Target, a PemK/MazF family toxin of a type II toxin-antitoxin system from Candidatus Desantisbacteria (possibly a single domain): MQYMITFRQGEVIFVPFPFSDQTTAKQRPAVIVSSNEYNSSRADVIIAAITSVVRVIWIGDYRLRDWKEAGLVKPSVAKATLATIDKDMIKRKLGILTQTDLDGLSKSLIKVIEFKRV

Starting design, an 83-residue minibinder: MSEDQKWLRRVLRYLEAMAERHSGESREQIRAAIEKARAALASGEDPDEDLNDMIYGALVIIDYEVYERFLDEDDEAALRRAR

Computed backbone of the complex, before any changes:
């Protein structure tokens, strides 16, 4: 797969996850959560892991409503498991989240990364 | 049968039908997903994260758009079209 020219927030991708050992990369679904301004100005994107093994929902997890429209093959959850990856690591685009799911994921992630000021 | 087991049975039929259209490392990848899916079905266990990721890898190799049509059709018609 050649490099994608543009990467947009909400795109669902199939990518080697950074938690794999250095000798074996495990590819899995993920969603680009970094803003389009971030994505257009940098060599990397920030992604959230997607899993289909969904027994318990934790803070920051978001159950995708429109997983089929997003290019996923079974009901799935976007997790607050975040990583920064080089655009060159992206192997395939599977789809893109609906606006409803992007909004829901945004609200879910804010619960995890919101900063408080005194 | 759980919904995950029903889904796994359907996707296994698809992978089995498509595997021989590929060769080399691609076919080995698809066959690895098939073997693990068969074991999960035989044991009655739901697919774990590793199996789900292997299935995505296999579907990316085969042709993701053809699989989407398979999900929308009955098993026999979809398998006939995929071959």
């Amino acid at each position: 797969m050649q490099y994608m020219i543009t990467f947009r927030q909400g795109e669902v991708i199939f990518v080697p996850f950074p938690f794999s050992d250095q000798t074996t990369a495990k590819q899995r679904p993920a969603v680009i959560v970094s803003s389009n301004e971030y994505n257009s100005s940098r060599a990397d994107v920030i992604i959230a892991a997607i899993t289909s093994v969904v027994r318990v929902i934790w803070i920051g997890d978001y159950r995708l409503r429109d997983w089929k429209e997003a290019g996923l093959v079974k009901p799935s959850v976007a997790k607050a498991t975040l990583a920064t990856i080089d655009k060159d690591m992206i192997k395939r685009k599977l789809g893109i989240l609906t606006q409803t799911d992007l909004d829901g994921l945004s609200k879910s992630l804010i619960k995890v990364i919101e900063f408080k000021r005194v | 049968m759980s919904e995950d087991q029903k889904w796994l049975r359907r996707v296994l039929r698809y992978l089995e039908a498509m595997a021989e259209r590929h060769s080399g490392e691609s076919r080995e990848q698809i066959r690895a997903a098939i073997e693990k899916a068969r074991a999960a079905l035989a044991s009655g266990e739901d697919p774990d994260e590793d199996l789900n990721d292997m299935i995505y890898g296999a579907l990316v190799i085969i042709d993701y758009e053809v699989y989407e049509r398979f999900l929308d059709e009955d098993d026999e018609a979809a398998l006939r079209r995929a071959r």

The site comprised target strand residues, including F14, K26–P29, T51 and K91–L94, loops at S52–V53 and G71–K74, and helical K68. Binder helix 3 set E49, D50 and D53 against target K26 and R28, with Y56 and V60 against F14. From binder helices 1 and 4, W7, Y64 and Y67 met target V73, while D4 paired with target K74.

All structures and binding effects here came from computation, not experiment. Each candidate carried swaps in the binder and was compared with the working design, the best found up to then.

## Candidate 1

N52V with D74T ranked better and became the working design. In helix 3, valine packed against target K74, which asparagine had only grazed, plausibly suiting the lysine's hydrocarbon stem. Binder loop position 74 made no stable contact either way, and neither swap was tested alone.

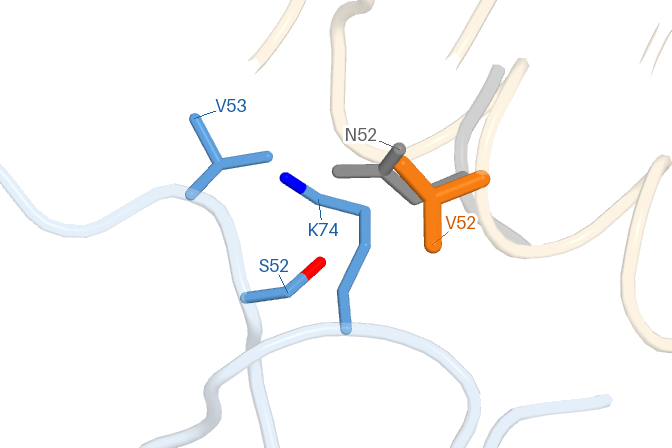
N52V near target S52, V53 and K74, with the old side chain gray, the new one orange and target residues blue. Dashes in these pictures mark polar contacts in a single prediction; the description keeps to bonds found in a majority of the models.

## Candidate 2

I61L, E68Q and D72A together were predicted to boost binding greatly, and all were kept. In helix 3, leucine reached target F14 where isoleucine had not; neither Q68 nor A72 held a contact. Binder V60 and Y67 gained target L94, and Y67 hydrogen-bonded to the target's G71 backbone, although V52 lost its packing. Better hydrophobic coverage may explain the joint gain.

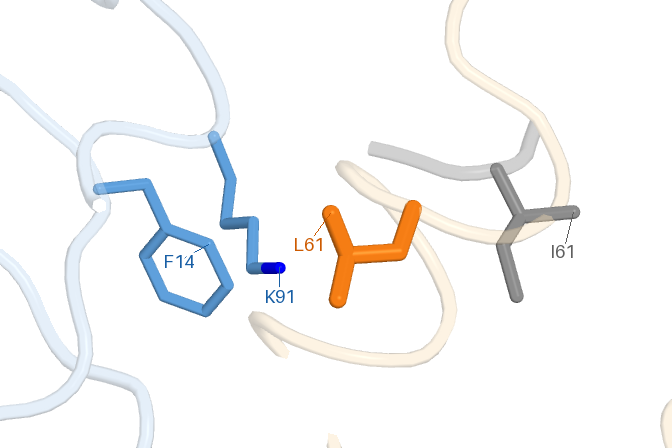
I61L beside target F14 and K91.

## Candidate 3

L59A, V60Q and Y67D came out far behind in the prediction, with no reliable pose. L59 had merely brushed the target, but V60 had covered its F14, R92 and L94, and Y67 its V73 and L94. Polar replacements probably suited this greasy surface poorly.

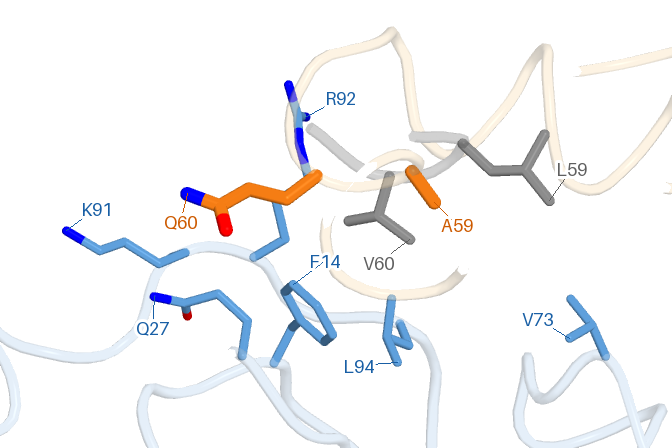
V60Q and L59A with target F14, Q27, V73, K91, R92 and L94.

## Candidate 4

Predicted affinity decreased sharply with D53S, L61A and L71K. Serine traded a salt bridge with target R28 for a hydrogen bond to the Q27 backbone. Alanine no longer reached target F14, and lysine gave up leucine's contacts with target K68, G71 and V73. Any of these losses could have mattered.

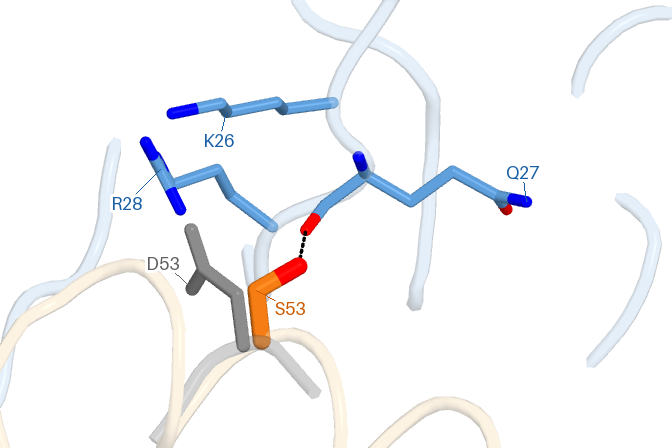
D53S beside target K26, Q27 and R28.

## Candidate 5

The modelled interface deteriorated with E49Q, Y64D and F70Y. Neutral glutamine hydrogen-bonded to the target's S52 and V53 backbone but lost the R28 salt bridge, a plausible cost. Binder position 64 still packed against target R92, while Y70 only skimmed target V73, where phenylalanine had packed.

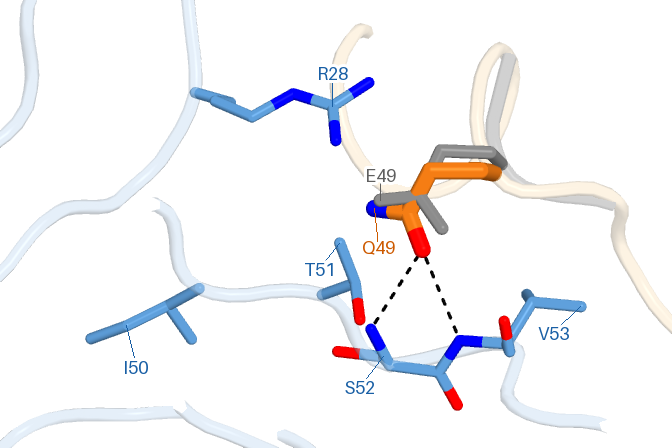
E49Q among target R28 and I50–V53.

## Candidate 6

Y67F with F70A ranked far worse, and the pose moved. Without its hydroxyl, binder residue 67 lost the hydrogen bond to target G71 and scarcely met V73, which A70 did not reach. Helix 4 apparently lost much of its hold on this loop.

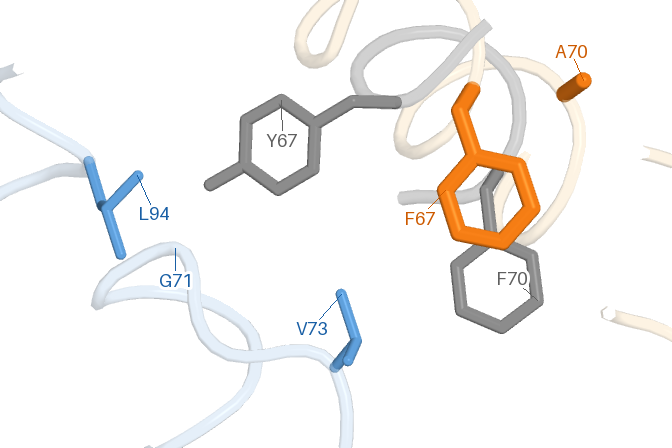
Y67F and F70A with target G71, V73 and L94.

## Candidate 7

S43A left predicted affinity essentially unchanged and was not kept. This helix 2 position had no lasting target contact as either residue. Binder V52 regained target K74 without evident benefit.

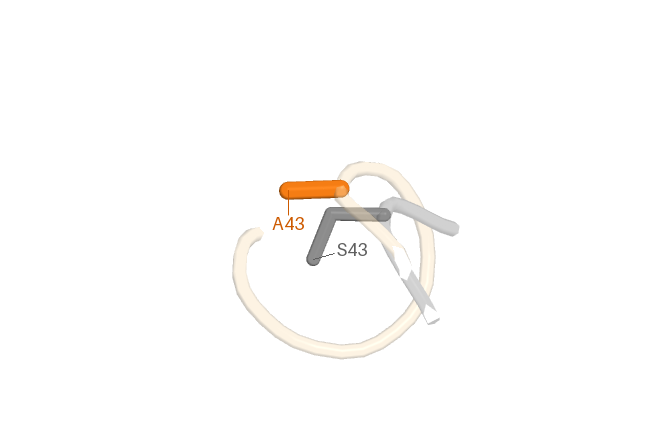
S43A, with no target residue near enough to draw.

## Candidate 8

P47S with L79E ranked about level, so the working design stood. Proline in this binder loop had grazed target V53 and K74, and serine grazed only K74. Position 79, in helix 5, stayed out of contact.

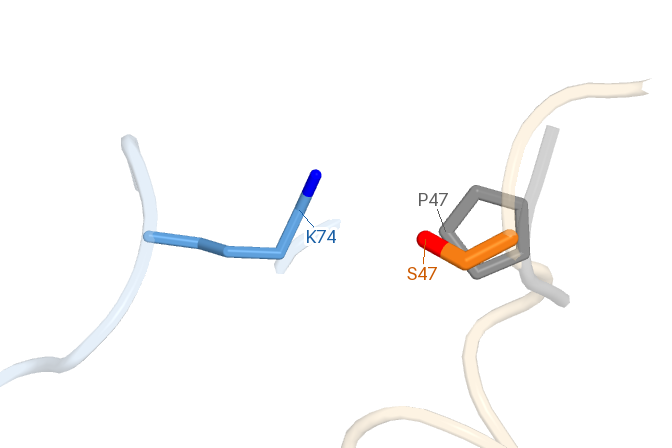
P47S near target K74.

## Candidate 9

E49I and Y67H were predicted to diminish binding severely. Isoleucine could replace neither glutamate's salt bridge to target R28 nor its hydrogen bond to T51. Histidine retained the bond to target G71 but lost the packing on V73 and L94, so that bond alone did not preserve the ranking.

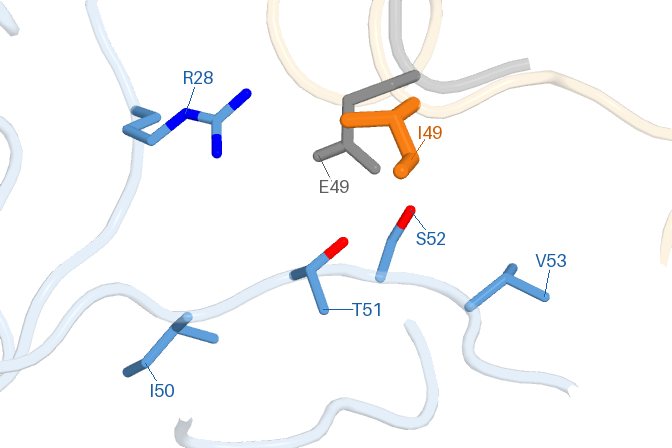
E49I among target R28 and I50–V53.

## Candidate 10

V52M came out behind in the prediction. Methionine packed against target K74, yet binder V60, L61 and F70 lost their contacts with target L94, F14 and V73, respectively. The longer side chain may have disturbed the fit elsewhere.

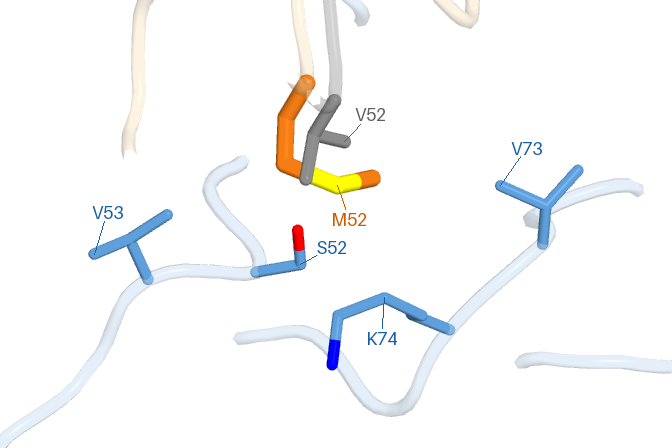
V52M with target S52, V53, V73 and K74.

## Candidate 11

D4S, E49D and Y67H ranked far worse and yielded no dependable pose. Serine removed the charge that had paired with target K74, aspartate shortened the reach toward target R28, and histidine offered less hydrophobic surface. Their separate effects could not be resolved.

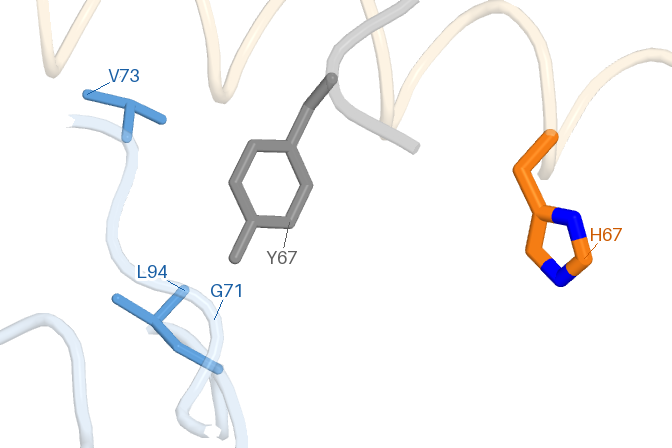
Y67H laid onto the working design's pose, with target G71, V73 and L94.

## Candidate 12

With D4V alone, predicted affinity decreased steeply and the binder could not be placed with confidence. Valine cannot form aspartate's salt bridge to target K74, suggesting that this helix 1 charge helped anchor the complex.

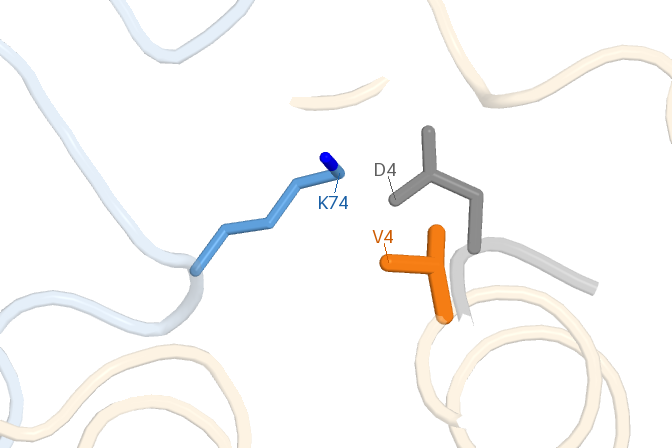
D4V laid onto the working design's pose, near target K74.

## Candidate 13

L61F with T74G ranked worse. Phenylalanine kept target F14 and added K91 and R92, but binder V60 lost F14 and Y67 lost target L94. The ring may have displaced useful packing. Glycine, like threonine, only brushed target K68.

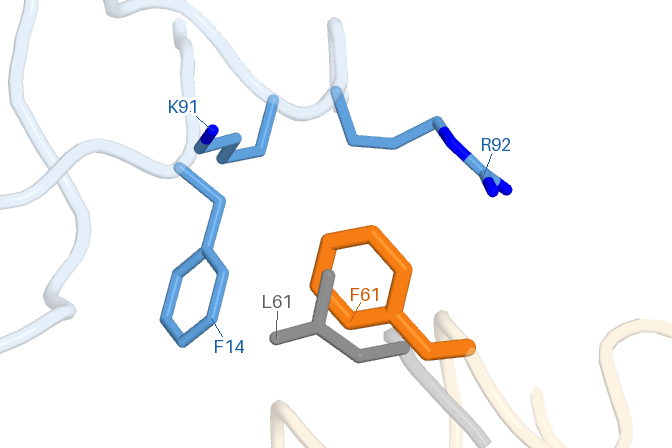
L61F against target F14, K91 and R92.

## Candidate 14

The modelled interface deteriorated greatly under D53E, F70V and L71Y, and the pose shifted. Glutamate kept the target R28 salt bridge and added K26 and Q27, while binder E49 lost packing. V70 left target V73, and Y71 exchanged target K68, G71 and V73 for the target's W67. Retaining the charge was evidently insufficient amid these changes.

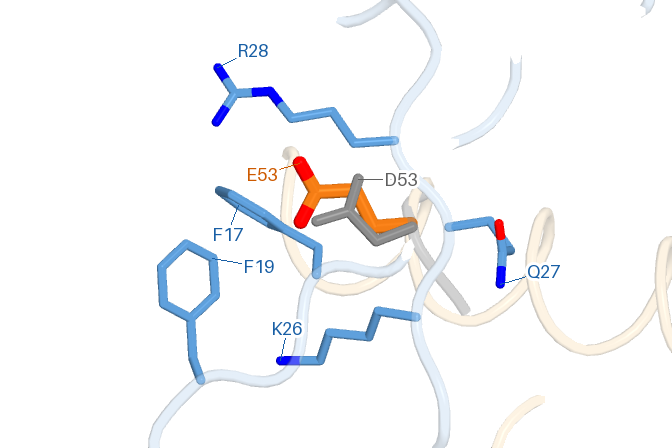
D53E with target F17, F19 and K26–R28, the old binder laid onto the new pose.

## Candidate 15

Y67F by itself was predicted to diminish binding. The ring still packed against target V73 but lost L94 and the G71 hydrogen bond, which binder Y64 took over. This implied a role for the hydroxyl, and the milder decline than in candidate 6 suggested that F70 also contributed.

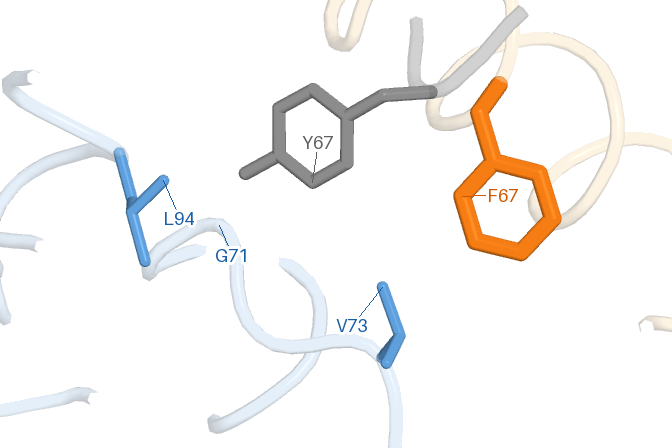
Y67F with target G71, V73 and L94.

## Candidate 16

Y67W with T74V came out far behind in the prediction. Tryptophan, like phenylalanine, kept target V73 but lost G71 and L94, so an aromatic ring alone seemed insufficient. Valine also gave up threonine's faint contact with target K68.

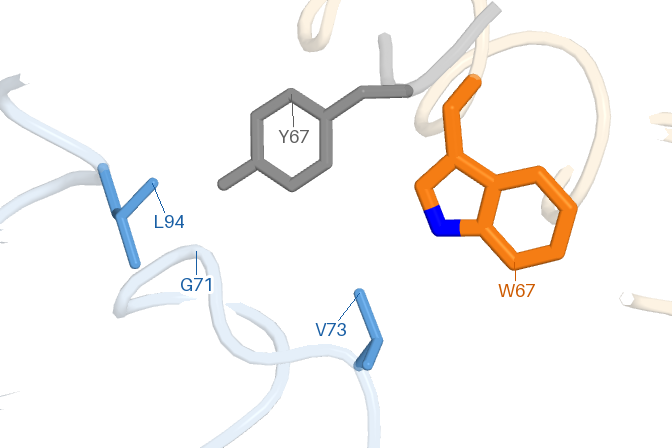
Y67W with target G71, V73 and L94.

## Candidate 17

W7E, Y56R and L71W ranked far worse, leaving no trustworthy pose. Binder W7 and Y56 had both hydrogen-bonded to the target's V73 backbone, and Y56 had packed among target F14, P29, L72 and V73. Charged replacements probably fitted badly there, and tryptophan may have crowded L71's place on the same loop.

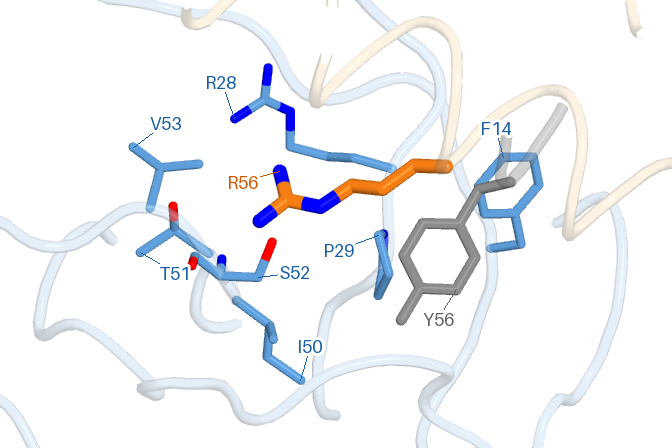
Y56R laid onto the working design's pose, with target F14, R28, P29 and I50–V53.

## Candidate 18

Predicted affinity increased with A58V, which joined the working design. Neither residue held a target contact, but binder V52 gained target K74 and L61 gained target K91. Valine perhaps adjusted how helix 3 sat, though the contacts did not establish a cause.

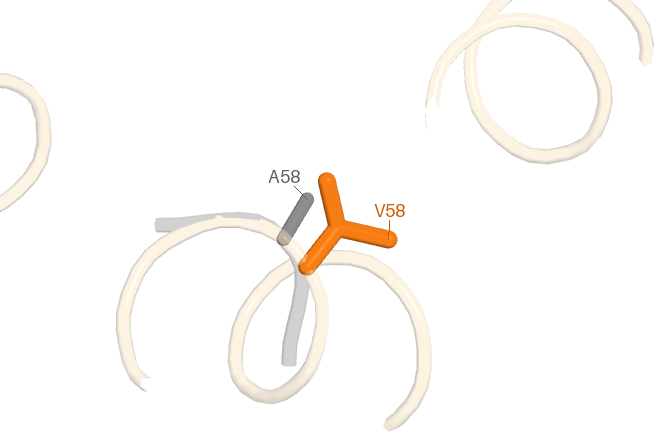
A58V, with no target residue near enough to draw.

## Candidate 19

D48S, E49K and L61F were predicted to diminish binding heavily. Binder position 48 still only grazed target V53. Lysine lost the salt bridge to target R28, which its charge would be expected to repel. Phenylalanine added target Q27, but as in candidate 13, binder V60 lost target F14 and Y67 lost target L94.

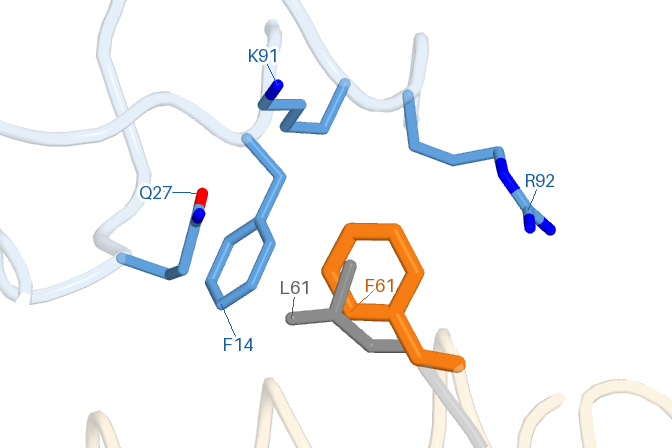
L61F with target F14, Q27, K91 and R92.

## The final design and the target's preferences

Candidate 18 was the best overall. It carried N52V, A58V, I61L, E68Q, D72A and D74T, ranked far better than the start, and had a confidently predicted interface.

Final sequence: MSEDQKWLRRVLRYLEAMAERHSGESREQIRAAIEKARAALASGEDPDEDLVDMIYGVLVLIDYEVYQRFLAETDEAALRRAR

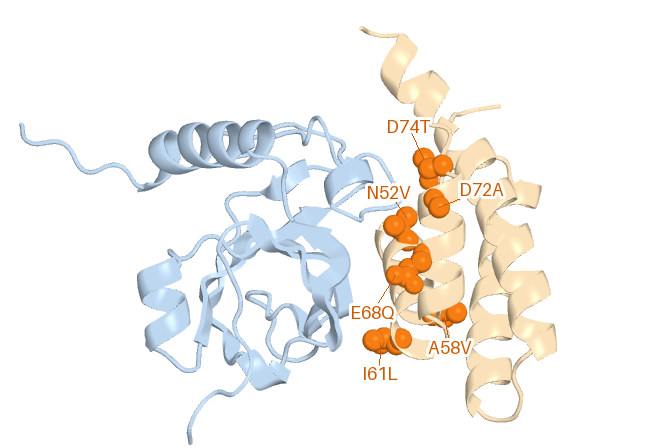
The final complex, with the target pale blue, the binder pale orange and side chains differing from the start as orange spheres.

The predictions favored a hydrophobic center flanked by acidic binder residues. Binder D4 faced target K74, D50 faced K26, and E49 and D53 faced R28. Only D4 was tested alone, but every candidate altering E49 or D53 also fell behind, even when the charge was kept.

In the center, the favored arrangement placed binder Y56, V60 and L61 over target F14, with valine at 52 against target K74 and valine at the noncontacting position 58. Binder W7, F70 and L71 gathered around the target's G71–K74 loop, although their support came from combined swaps. Position 67 preferred tyrosine, which alone among the residues tried both bonded to the target's G71 backbone and packed against V73 and L94.

The predictions argued against removing the acids, putting polar or charged residues into the hydrophobic center, and enlarging binder positions 52 or 61 to methionine or phenylalanine, respectively, where new contacts came with losses elsewhere.